# Reshaping an antibody interface on an Asp23/Gls24 protein

The surface covered here is one helix and a neighbouring strand of an Asp23/Gls24 family envelope stress response protein from Microbacterium sp. The binder is an antibody Fv. All structures and effects on binding come from computer prediction, and none is measured.

Target: MSDLEPLARRVDDALRAVDGVVDVYAARPLAARVLRTTLDADAPLSAVTENTDGLTVEVSIGVTDASPSVDTARRAAIAVGEALGGTPASLTVRVSRVVRDAGAVGAGGVA

Starting Fv: VH: QVQLVQSGAEVKKPGSSVKVSCKASGGTLNFAFVSWVRQAPGQGLEWMGGIIPVLGIANYAQKFQGRVTITADESTSTAYMELSSLRSEDTAVYYCAREAYTSGSGAFDYWGRGTLVTVSS VL: DIQMTQSPSTLSASVGDRVTITCRASEGINNYLAWYQQKPGKAPKLLIYKASSLESGVPSRFSGSRSGTEFTLTISSLQPDDFATYYCQQSYSSVWTFGGGTKVEIK

The two are predicted to dock like this:
């Protein structure tokens, strides 16, 4: 079992809690599809790999159109940083889908 | 724990540019949101823009769009703000500030001491 | 850009008074509202984040609350150290904005 799989799951969980993020997708779809269909449906969606200088983190998210994608990406990056606990890393955030629904964004829009 | 050390005061002529630096000591800026906030004498706080160094993405207030450039150097843990086409109303103290790490709080928990920029003819 | 309307602009109070400062957002910002204290010649100091969460080391006489797009900073019993200018700030959008400030002066 890889040391990094629990960390990748923490990244997935952190992303799901970000305002404006409606879903998390496989960062490496082909590899993730094979893993989920043959081995483990609970395999992490985000990719975390170790390099000599630290971690490489790749994430793919769907965002609501209720706020700018850049703002949601900022919050996602901060959440990833918290999940990594200060470990040096590079980060790629892909916004793979923009969804018209507000998702989990607050009830303030009701008033 | 984290300290933001800003470059020294500057006196500039109208039409010129200024570049202010903000170096983190005791920490990194990589996953932080680092912003520049200015305050003219006797006036309120005005957010100019910010950057997330790990993403290389900067955002700017509409008022400064086209005149401000915010960058970061991850290797030196330093952020920069450059304001061009200076006018006398740009005379202000320029602060760098870092968003609190926890929970994407949306608040600045660490501030530099400020850099006075004076624009005079 | 989201506008933050802060009131009053100046407030005179005595030690021991309950002080209330308000900010109104021009549109919904959820709980992404912070309060700062600033004294002359100093950088602002964070008091409240996420509308109602008290920053570490800030006295419990400070509190924040939200009703819709209206946010309130309350000082339950004003102390001599609390004479300062207070600012609200929203961080909901990609462009952050401050309120105009409230100067709390000794009566």
């Amino acid at each position: 079992m890889s040391d990094l799989e629990p960390l990748a799951r923490r990244v997935d969980d952190a992303l799901r809690a970000v305002d404006g993020v409606v879903d998390v997708y496989a960062a490496r779809p082909l590899a993730a599809r094979v893993l989920r269909t043959t081995l483990d449906a609970d395999a992490p969606l985000s990719a975390v790999t170790e390099n000599t200088d630290g971690l490489t983190v790749e994430v793919s998210i769907g965002v609501t159109d209720a706020s700018p994608s850049v703002d949601t990406a900022r919050r996602a990056a901060i959440a990833v940083g918290e999940a990594l606990g200060g470990t040096p890393a590079s980060l790629t955030v892909r916004v793979s889908r923009v969804v018209r629904d507000a998702g989990a964004v607050g009830a303030g829009g009701v008033a | 724990q984290v300290q933001l050390v800003q470059s020294g005061a500057e006196v500039k002529k109208p039409g010129s540019s200024v570049k202010v630096s903000c170096k983190a000591s005791g920490g990194t800026l990589n996953f932080a949101f680092v912003s520049w906030v200015r305050q003219a004498p006797g006036q309120g706080l005005e957010w100019m823009g910010g950057i997330i160094p790990v993403l290389g993405i900067a955002n700017y207030a509409q008022k400064f769009q086209g005149r401000v450039t915010i960058t970061a150097d991850e290797s030196t843990s330093t952020a920069y703000m450059e304001l061009s086409s200076l006018r006398s109303e740009d005379t202000a103290v320029y602060y760098c500030a870092r968003e609190a790490y926890t929970s994407g709080s949306g608040a600045f928990d660490y501030w530099g001491r400020g850099t006075l920029v004076t624009v005079s003819s | 850009d989201i506008q933050m309307t802060q009131s009053p602009s100046t407030l005179s109070a005595s030690v021991g008074d309950r002080v209330t400062i308000t900010c109104r957002a021009s549109e919904g910002i959820n709980n992404y509202l912070a309060w700062y204290q600033q004294k002359p010649g100093k950088a602002p100091k964070l008091l409240i984040y996420k509308a109602s969460s008290l920053e570490s080391g800030v006295p419990s006489r400070f509190s924040g609350s939200r009703s819709g797009t209206e946010f309130t900073l309350t000082i339950s019993s004003l102390q001599p150290d609390d004479f300062a200018t207070y600012y609200c700030q929203q961080s909901y959008s990609s462009v952050w904005t401050f309120g105009g400030g409230t100067k709390v002066e000794i009566k």

Numbering is sequential along each chain. Binder residues are marked VH or VL, and unmarked residues belong to the target. Each step builds on the best design so far and is compared with it.

## Step 1

What do VH E99→W and VL W96→Y do?

Prediction: Affinity is far lower, with no reliable pose. VH E99 normally forms a salt bridge with R74 and touches I78, while VL W96 lies against R74. Removing the charge and shrinking the ring may both unsettle this arginine.

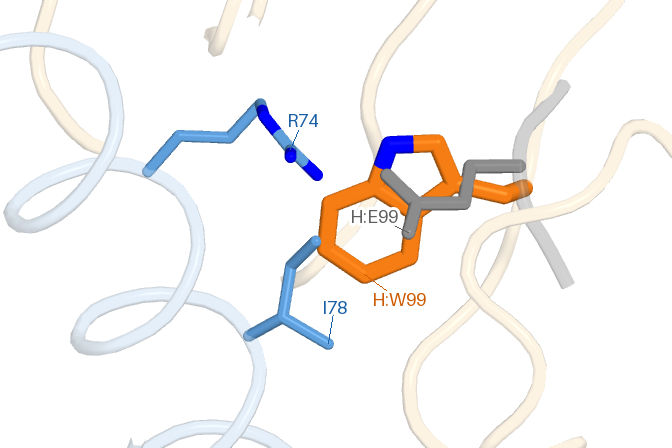
VH E99→W overlaid near R74 and I78, with the old side chain gray, the new orange and the target blue. The close-ups each come from a single predicted structure, whose polar contacts are dashed; the description keeps to bonds found in a majority of the models.

## Step 2

How does VH Y101→F with VL W96→I fare?

Prediction: The pair is strongly deleterious, leaving the pose uncertain. VH Y101 only grazes the helix and loses just a hydroxyl. The likelier cost is at VL 96, where isoleucine offers R74 no aromatic face.

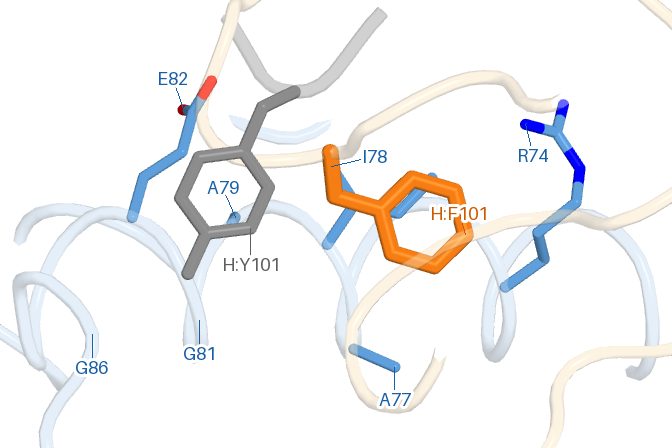
VH Y101→F overlaid near I78, G81 and E82.

## Step 3

What follows from VH F33→I and VH Y101→W?

Prediction: The modelled interface deteriorates sharply, and no dependable pose emerges. VH F33 is another ring against R74, so a cation–π attraction may be lost. Tryptophan might also crowd the helix near G81.

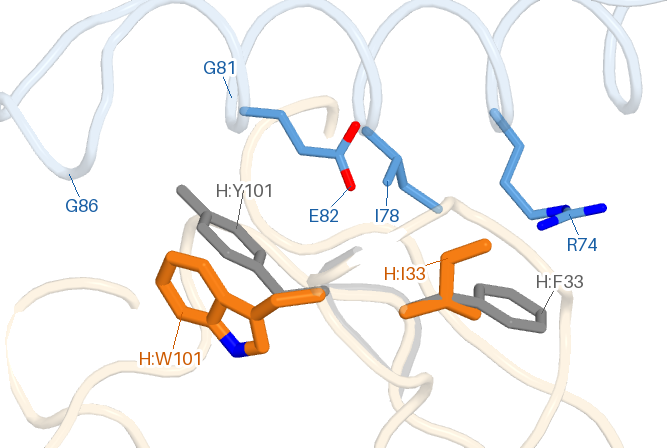
VH F33→I and Y101→W overlaid near R74, I78 and E82.

## Step 4

What about VH F31→M, VH L55→F and VL S93→A?

Prediction: The variant is far inferior by the score and cannot be placed reliably. VH F31 covers G81, L84, A89 and L91, and VH L55 covers A73, A77, L91 and V93. Reshaping both plausibly spoils this hydrophobic fit, while VL S93 only skims D71.

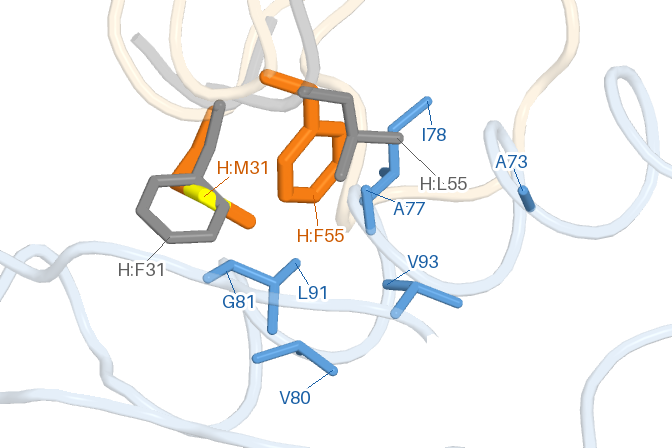
VH F31→M and L55→F overlaid near A77, G81 and L91.

## Step 5

What happens with VH G104→N and VL S94→E?

Prediction: Affinity drops steeply, and the pose is unresolved. VL S94 sits beside D71, which could repel a glutamate. VH G104 brushes I78 and E82, but its role is unclear.

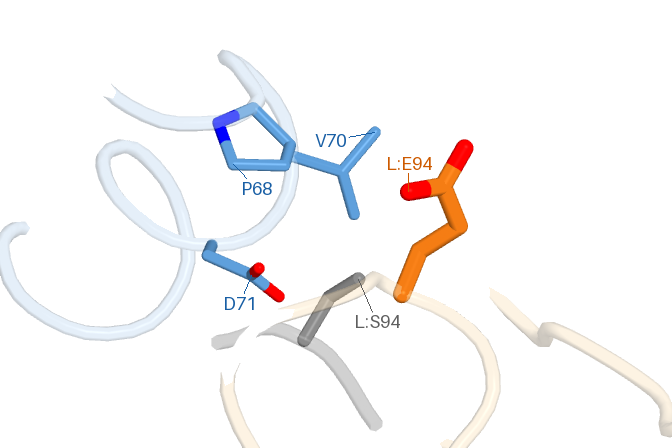
VL S94→E near P68, V70 and D71.

## Step 6

How do VH F31→H, VH S103→R and VL S91→R combine?

Prediction: They are highly deleterious, giving no trustworthy pose. Histidine brings polarity to the hydrophobic patch. The serines make backbone hydrogen bonds, VH S103 with E82 and VL S91 with R75, which might repel an incoming arginine.

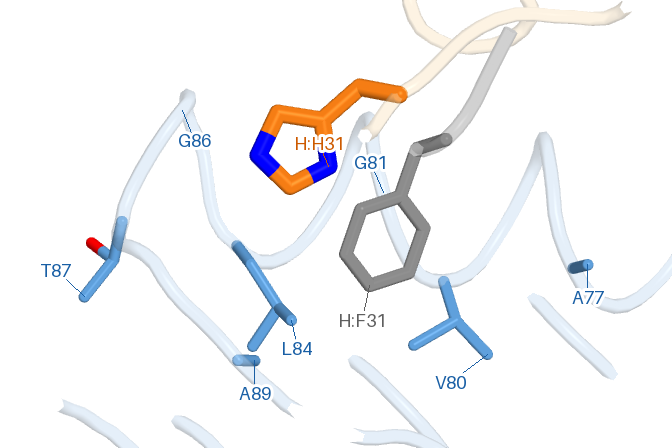
VH F31→H overlaid near G81, L84 and A89.

## Step 7

What comes of VH F31→Y and VL Y92→L?

Prediction: Affinity is much lower, without a settled pose. Tyrosine may push a hydroxyl into nonpolar surroundings. VL Y92 bonds to R75 through backbone, which leucine could in principle preserve.

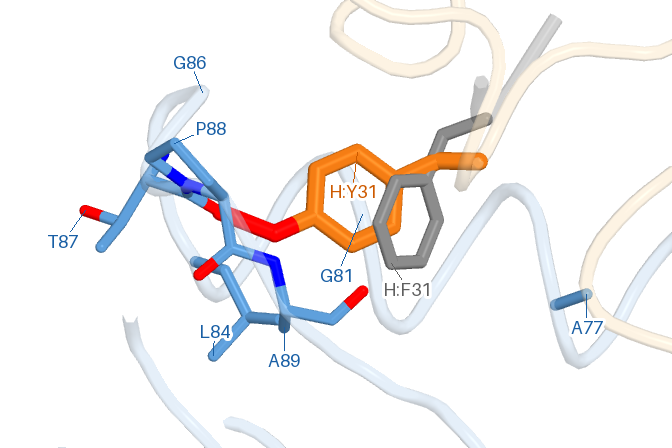
VH F31→Y near G81, L84 and A89.

## Step 8

And VH N30→F together with VH F31→Y?

Prediction: The modelled interface deteriorates badly, leaving the placement doubtful. Phenylalanine cannot make VH N30's hydrogen bond to the A89 backbone. Tyrosine appears in both this step and the last, casting suspicion on it without isolating it.

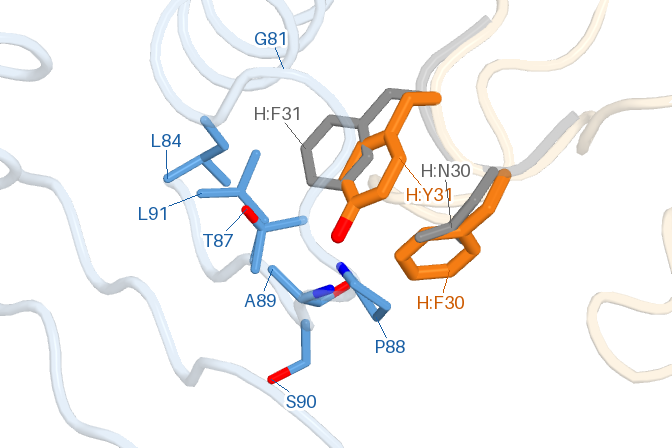
VH N30→F and F31→Y overlaid near L84, A89 and L91.

## Step 9

What is the effect of VH F31→H and VH T102→L?

Prediction: This pair is far inferior by the score and finds no convincing pose. Histidine again replaces the hydrophobic ring, while leucine could disturb the backbone hydrogen bond from VH T102 to E82.

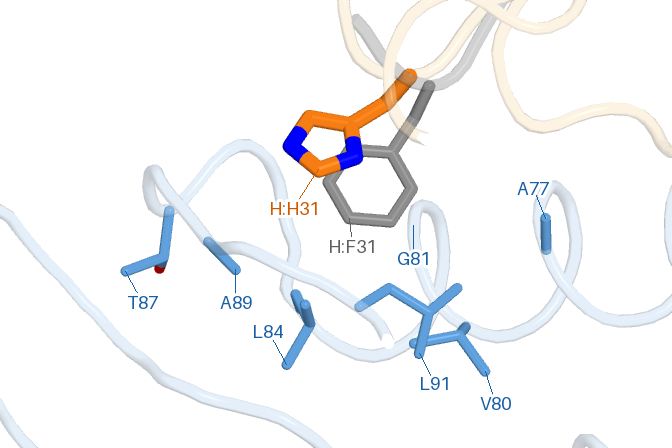
VH F31→H overlaid near V80, L84 and L91.

## Step 10

What do VH A58→T and VH N59→T bring?

Prediction: Affinity is higher, and both mutations carry forward. VH 58 makes no lasting target contact before or after, and VH 59 loses a faint touch on V70. The contacts do not explain the gain, though threonine's preference for extended backbone might steady CDR-H2.

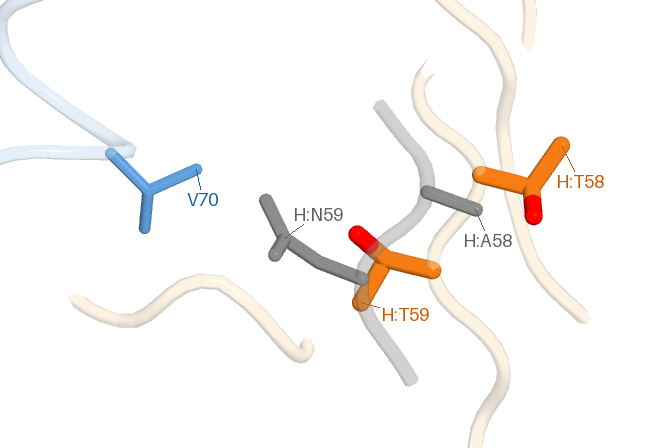
VH A58→T and N59→T near V70.

## Step 11

How does VH L55→F fare alongside VL Y32→I?

Prediction: Affinity falls greatly, and the pose becomes unreliable. Phenylalanine may be too bulky where leucine meets A77, L91 and V93. Isoleucine also gives up VL Y32's hydrogen bond to D19 and its ring against R75.

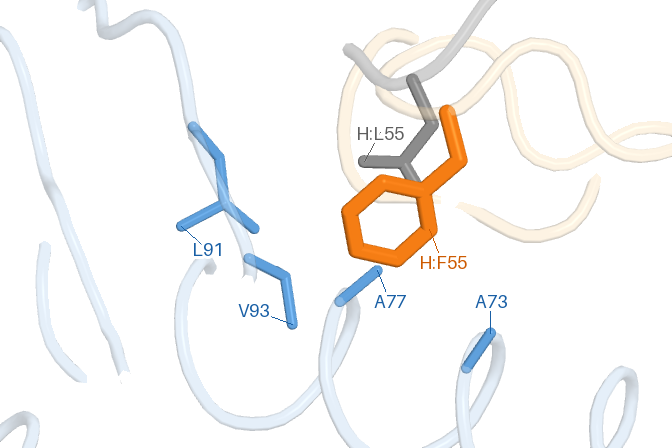
VH L55→F near A77, L91 and V93.

## Step 12

What results from VH F31→N and VH F108→L?

Prediction: The combination is severely deleterious, with no clear pose. Small, polar asparagine seems ill suited to the patch VH F31 covers, now including V80. VH F108 has no persistent target contact, so any effect there is probably indirect.

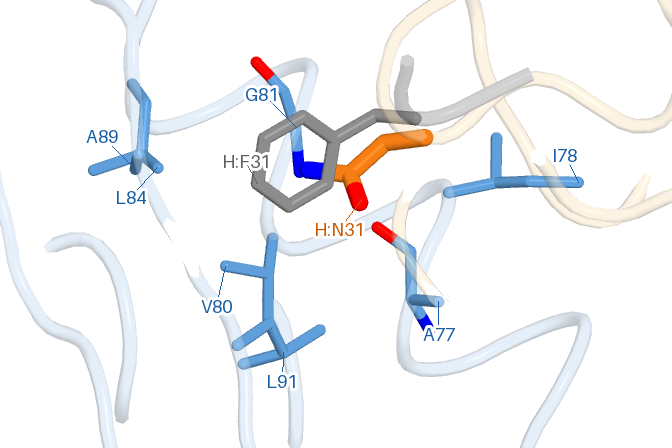
VH F31→N overlaid near V80, L84 and L91.

## Step 13

What about VH L55→V with VH T102→Y?

Prediction: The modelled interface deteriorates markedly, and the Fv cannot be positioned with confidence. Valine may fall short of leucine's contacts with A77, L91 and V93. Tyrosine adds bulk where VH T102 bonds to E82.

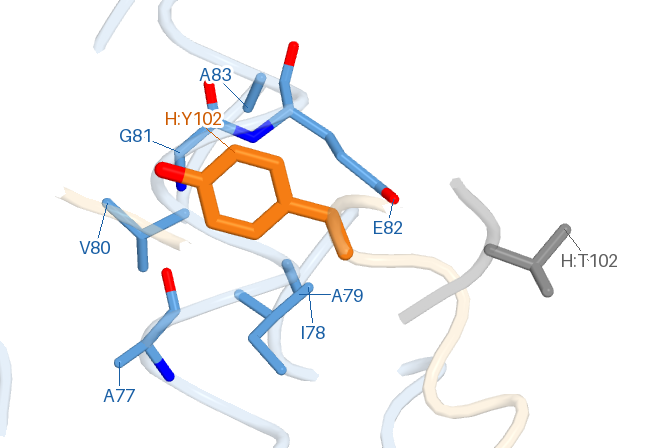
VH T102→Y overlaid near I78, A79 and E82.

## Step 14

What do VH T102→L and VH S103→G change?

Prediction: The variant is superior by the score and becomes the best design so far. Both positions lose their backbone hydrogen bonds to E82, and VH 103 also leaves A79. The contacts do not account for the gain, although glycine may relax the loop. Leucine's acceptance here points toward VH F31→H as the problem in step 9.

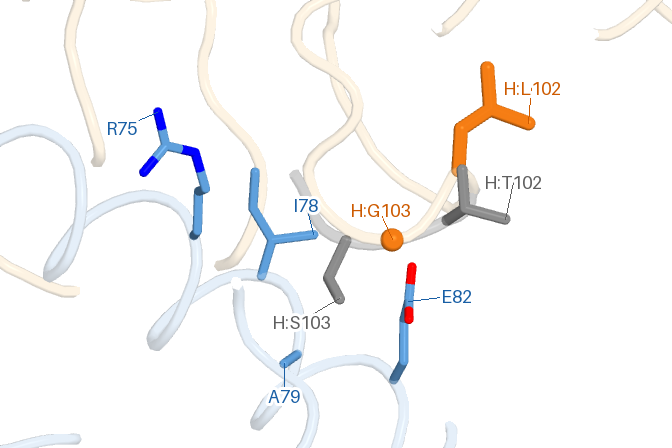
VH T102→L and S103→G near I78, A79 and E82.

## Step 15

How do VH V54→I and VH T59→N perform?

Prediction: Affinity is lower, so neither is kept. Isoleucine meets S90 and L91 just as valine does, and VH 59 grazes V70 either way. Elsewhere, VL K50 gains a salt bridge with D19 and VH N30 loses its bond to A89. The cost could come from extra bulk beside the strand or from partly undoing step 10.

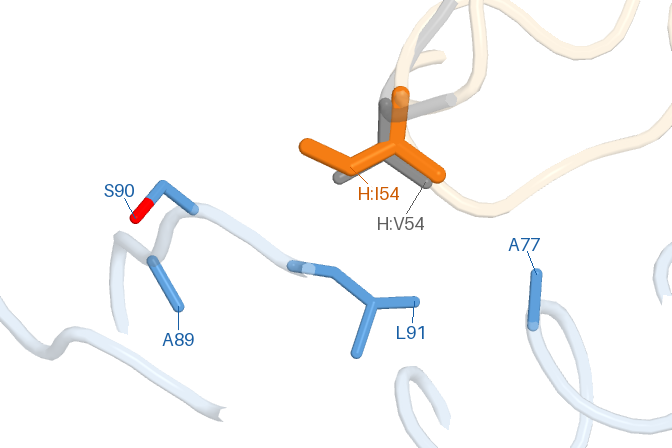
VH V54→I near S90 and L91.

## Step 16

What follows from VH L102→V, VH G104→Y and VL Y32→N?

Prediction: The modelled interface improves, and all three carry forward. Unlike leucine, valine rests on I78 and A79 and makes a backbone hydrogen bond to E82. Its compact branch may suit the helix, though its contribution is not isolated.

VH 104 loses light contact with R74 and R75, and VL 32 its hydrogen bond to D19. Neither new residue holds a target contact. Hydrogen bonds from VH N30 to A89 and VL Y92 to A66 also disappear, so they seem dispensable.

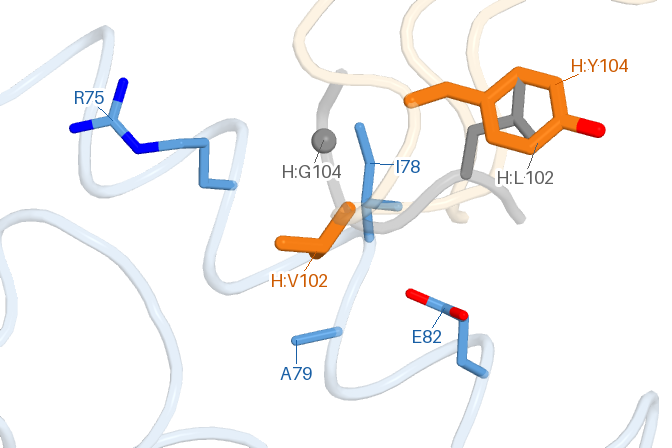
VH L102→V and G104→Y near I78, A79 and E82, with the old binder overlaid.

## Step 17

What happens with VH L55→I and VH E99→R?

Prediction: Affinity is far lower, with no credible pose. Arginine replaces the salt bridge to R74 with a like charge, probably repelling it. Isoleucine's different branching may also fit A73, A77, L91 and V93 poorly.

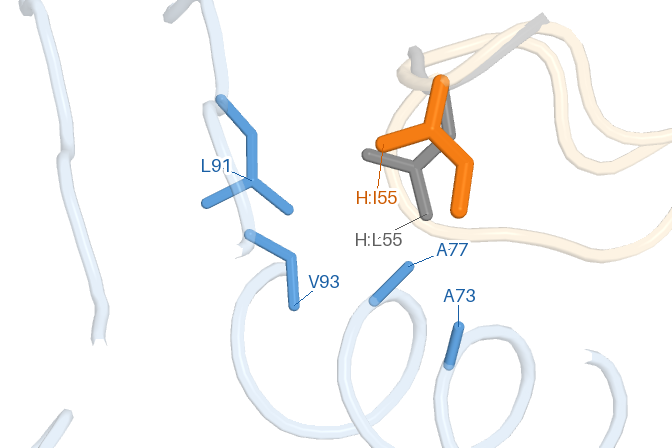
VH L55→I overlaid near A73, A77, L91 and V93.

## The resulting design

The overall best comes from step 16. It differs from the start by VH A58→T, N59→T, T102→V, S103→G and G104→Y, plus VL Y32→N. It is far superior to the start by the score, and its interface is confidently predicted.

Final Fv: VH: QVQLVQSGAEVKKPGSSVKVSCKASGGTLNFAFVSWVRQAPGQGLEWMGGIIPVLGITTYAQKFQGRVTITADESTSTAYMELSSLRSEDTAVYYCAREAYVGYSGAFDYWGRGTLVTVSS VL: DIQMTQSPSTLSASVGDRVTITCRASEGINNNLAWYQQKPGKAPKLLIYKASSLESGVPSRFSGSRSGTEFTLTISSLQPDDFATYYCQQSYSSVWTFGGGTKVEIK

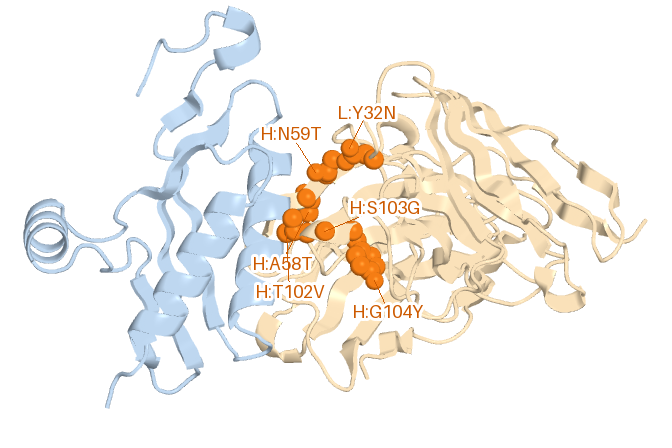
The final complex, target pale blue and binder pale orange, with changed side chains as orange spheres.

## What this target wants

The predictions favor surrounding R74 with an acid, VH E99, and aromatic rings, VH F33 and VL W96, supported by VH I52. The nonpolar patch between helix and strand, including A77, V80, L84, L91 and V93, favors phenylalanine at VH 31 and leucine at VH 55, with valine at VH 54 alongside.

Along the helix, the favored design sets compact VH V102 against I78 and A79, VH Y101 against E82 and VH I57 against V70, while VL S94 hydrogen-bonds to D71. Threonines at VH 58 and 59 and glycine at VH 103 accompany predicted gains without direct contact.

The predictions argue against removing R74's acid or rings, reshaping VH 31 or 55, and placing like charges beside R74, R75 or D71. Because mutations always come in groups here, these remain inferences about individual positions.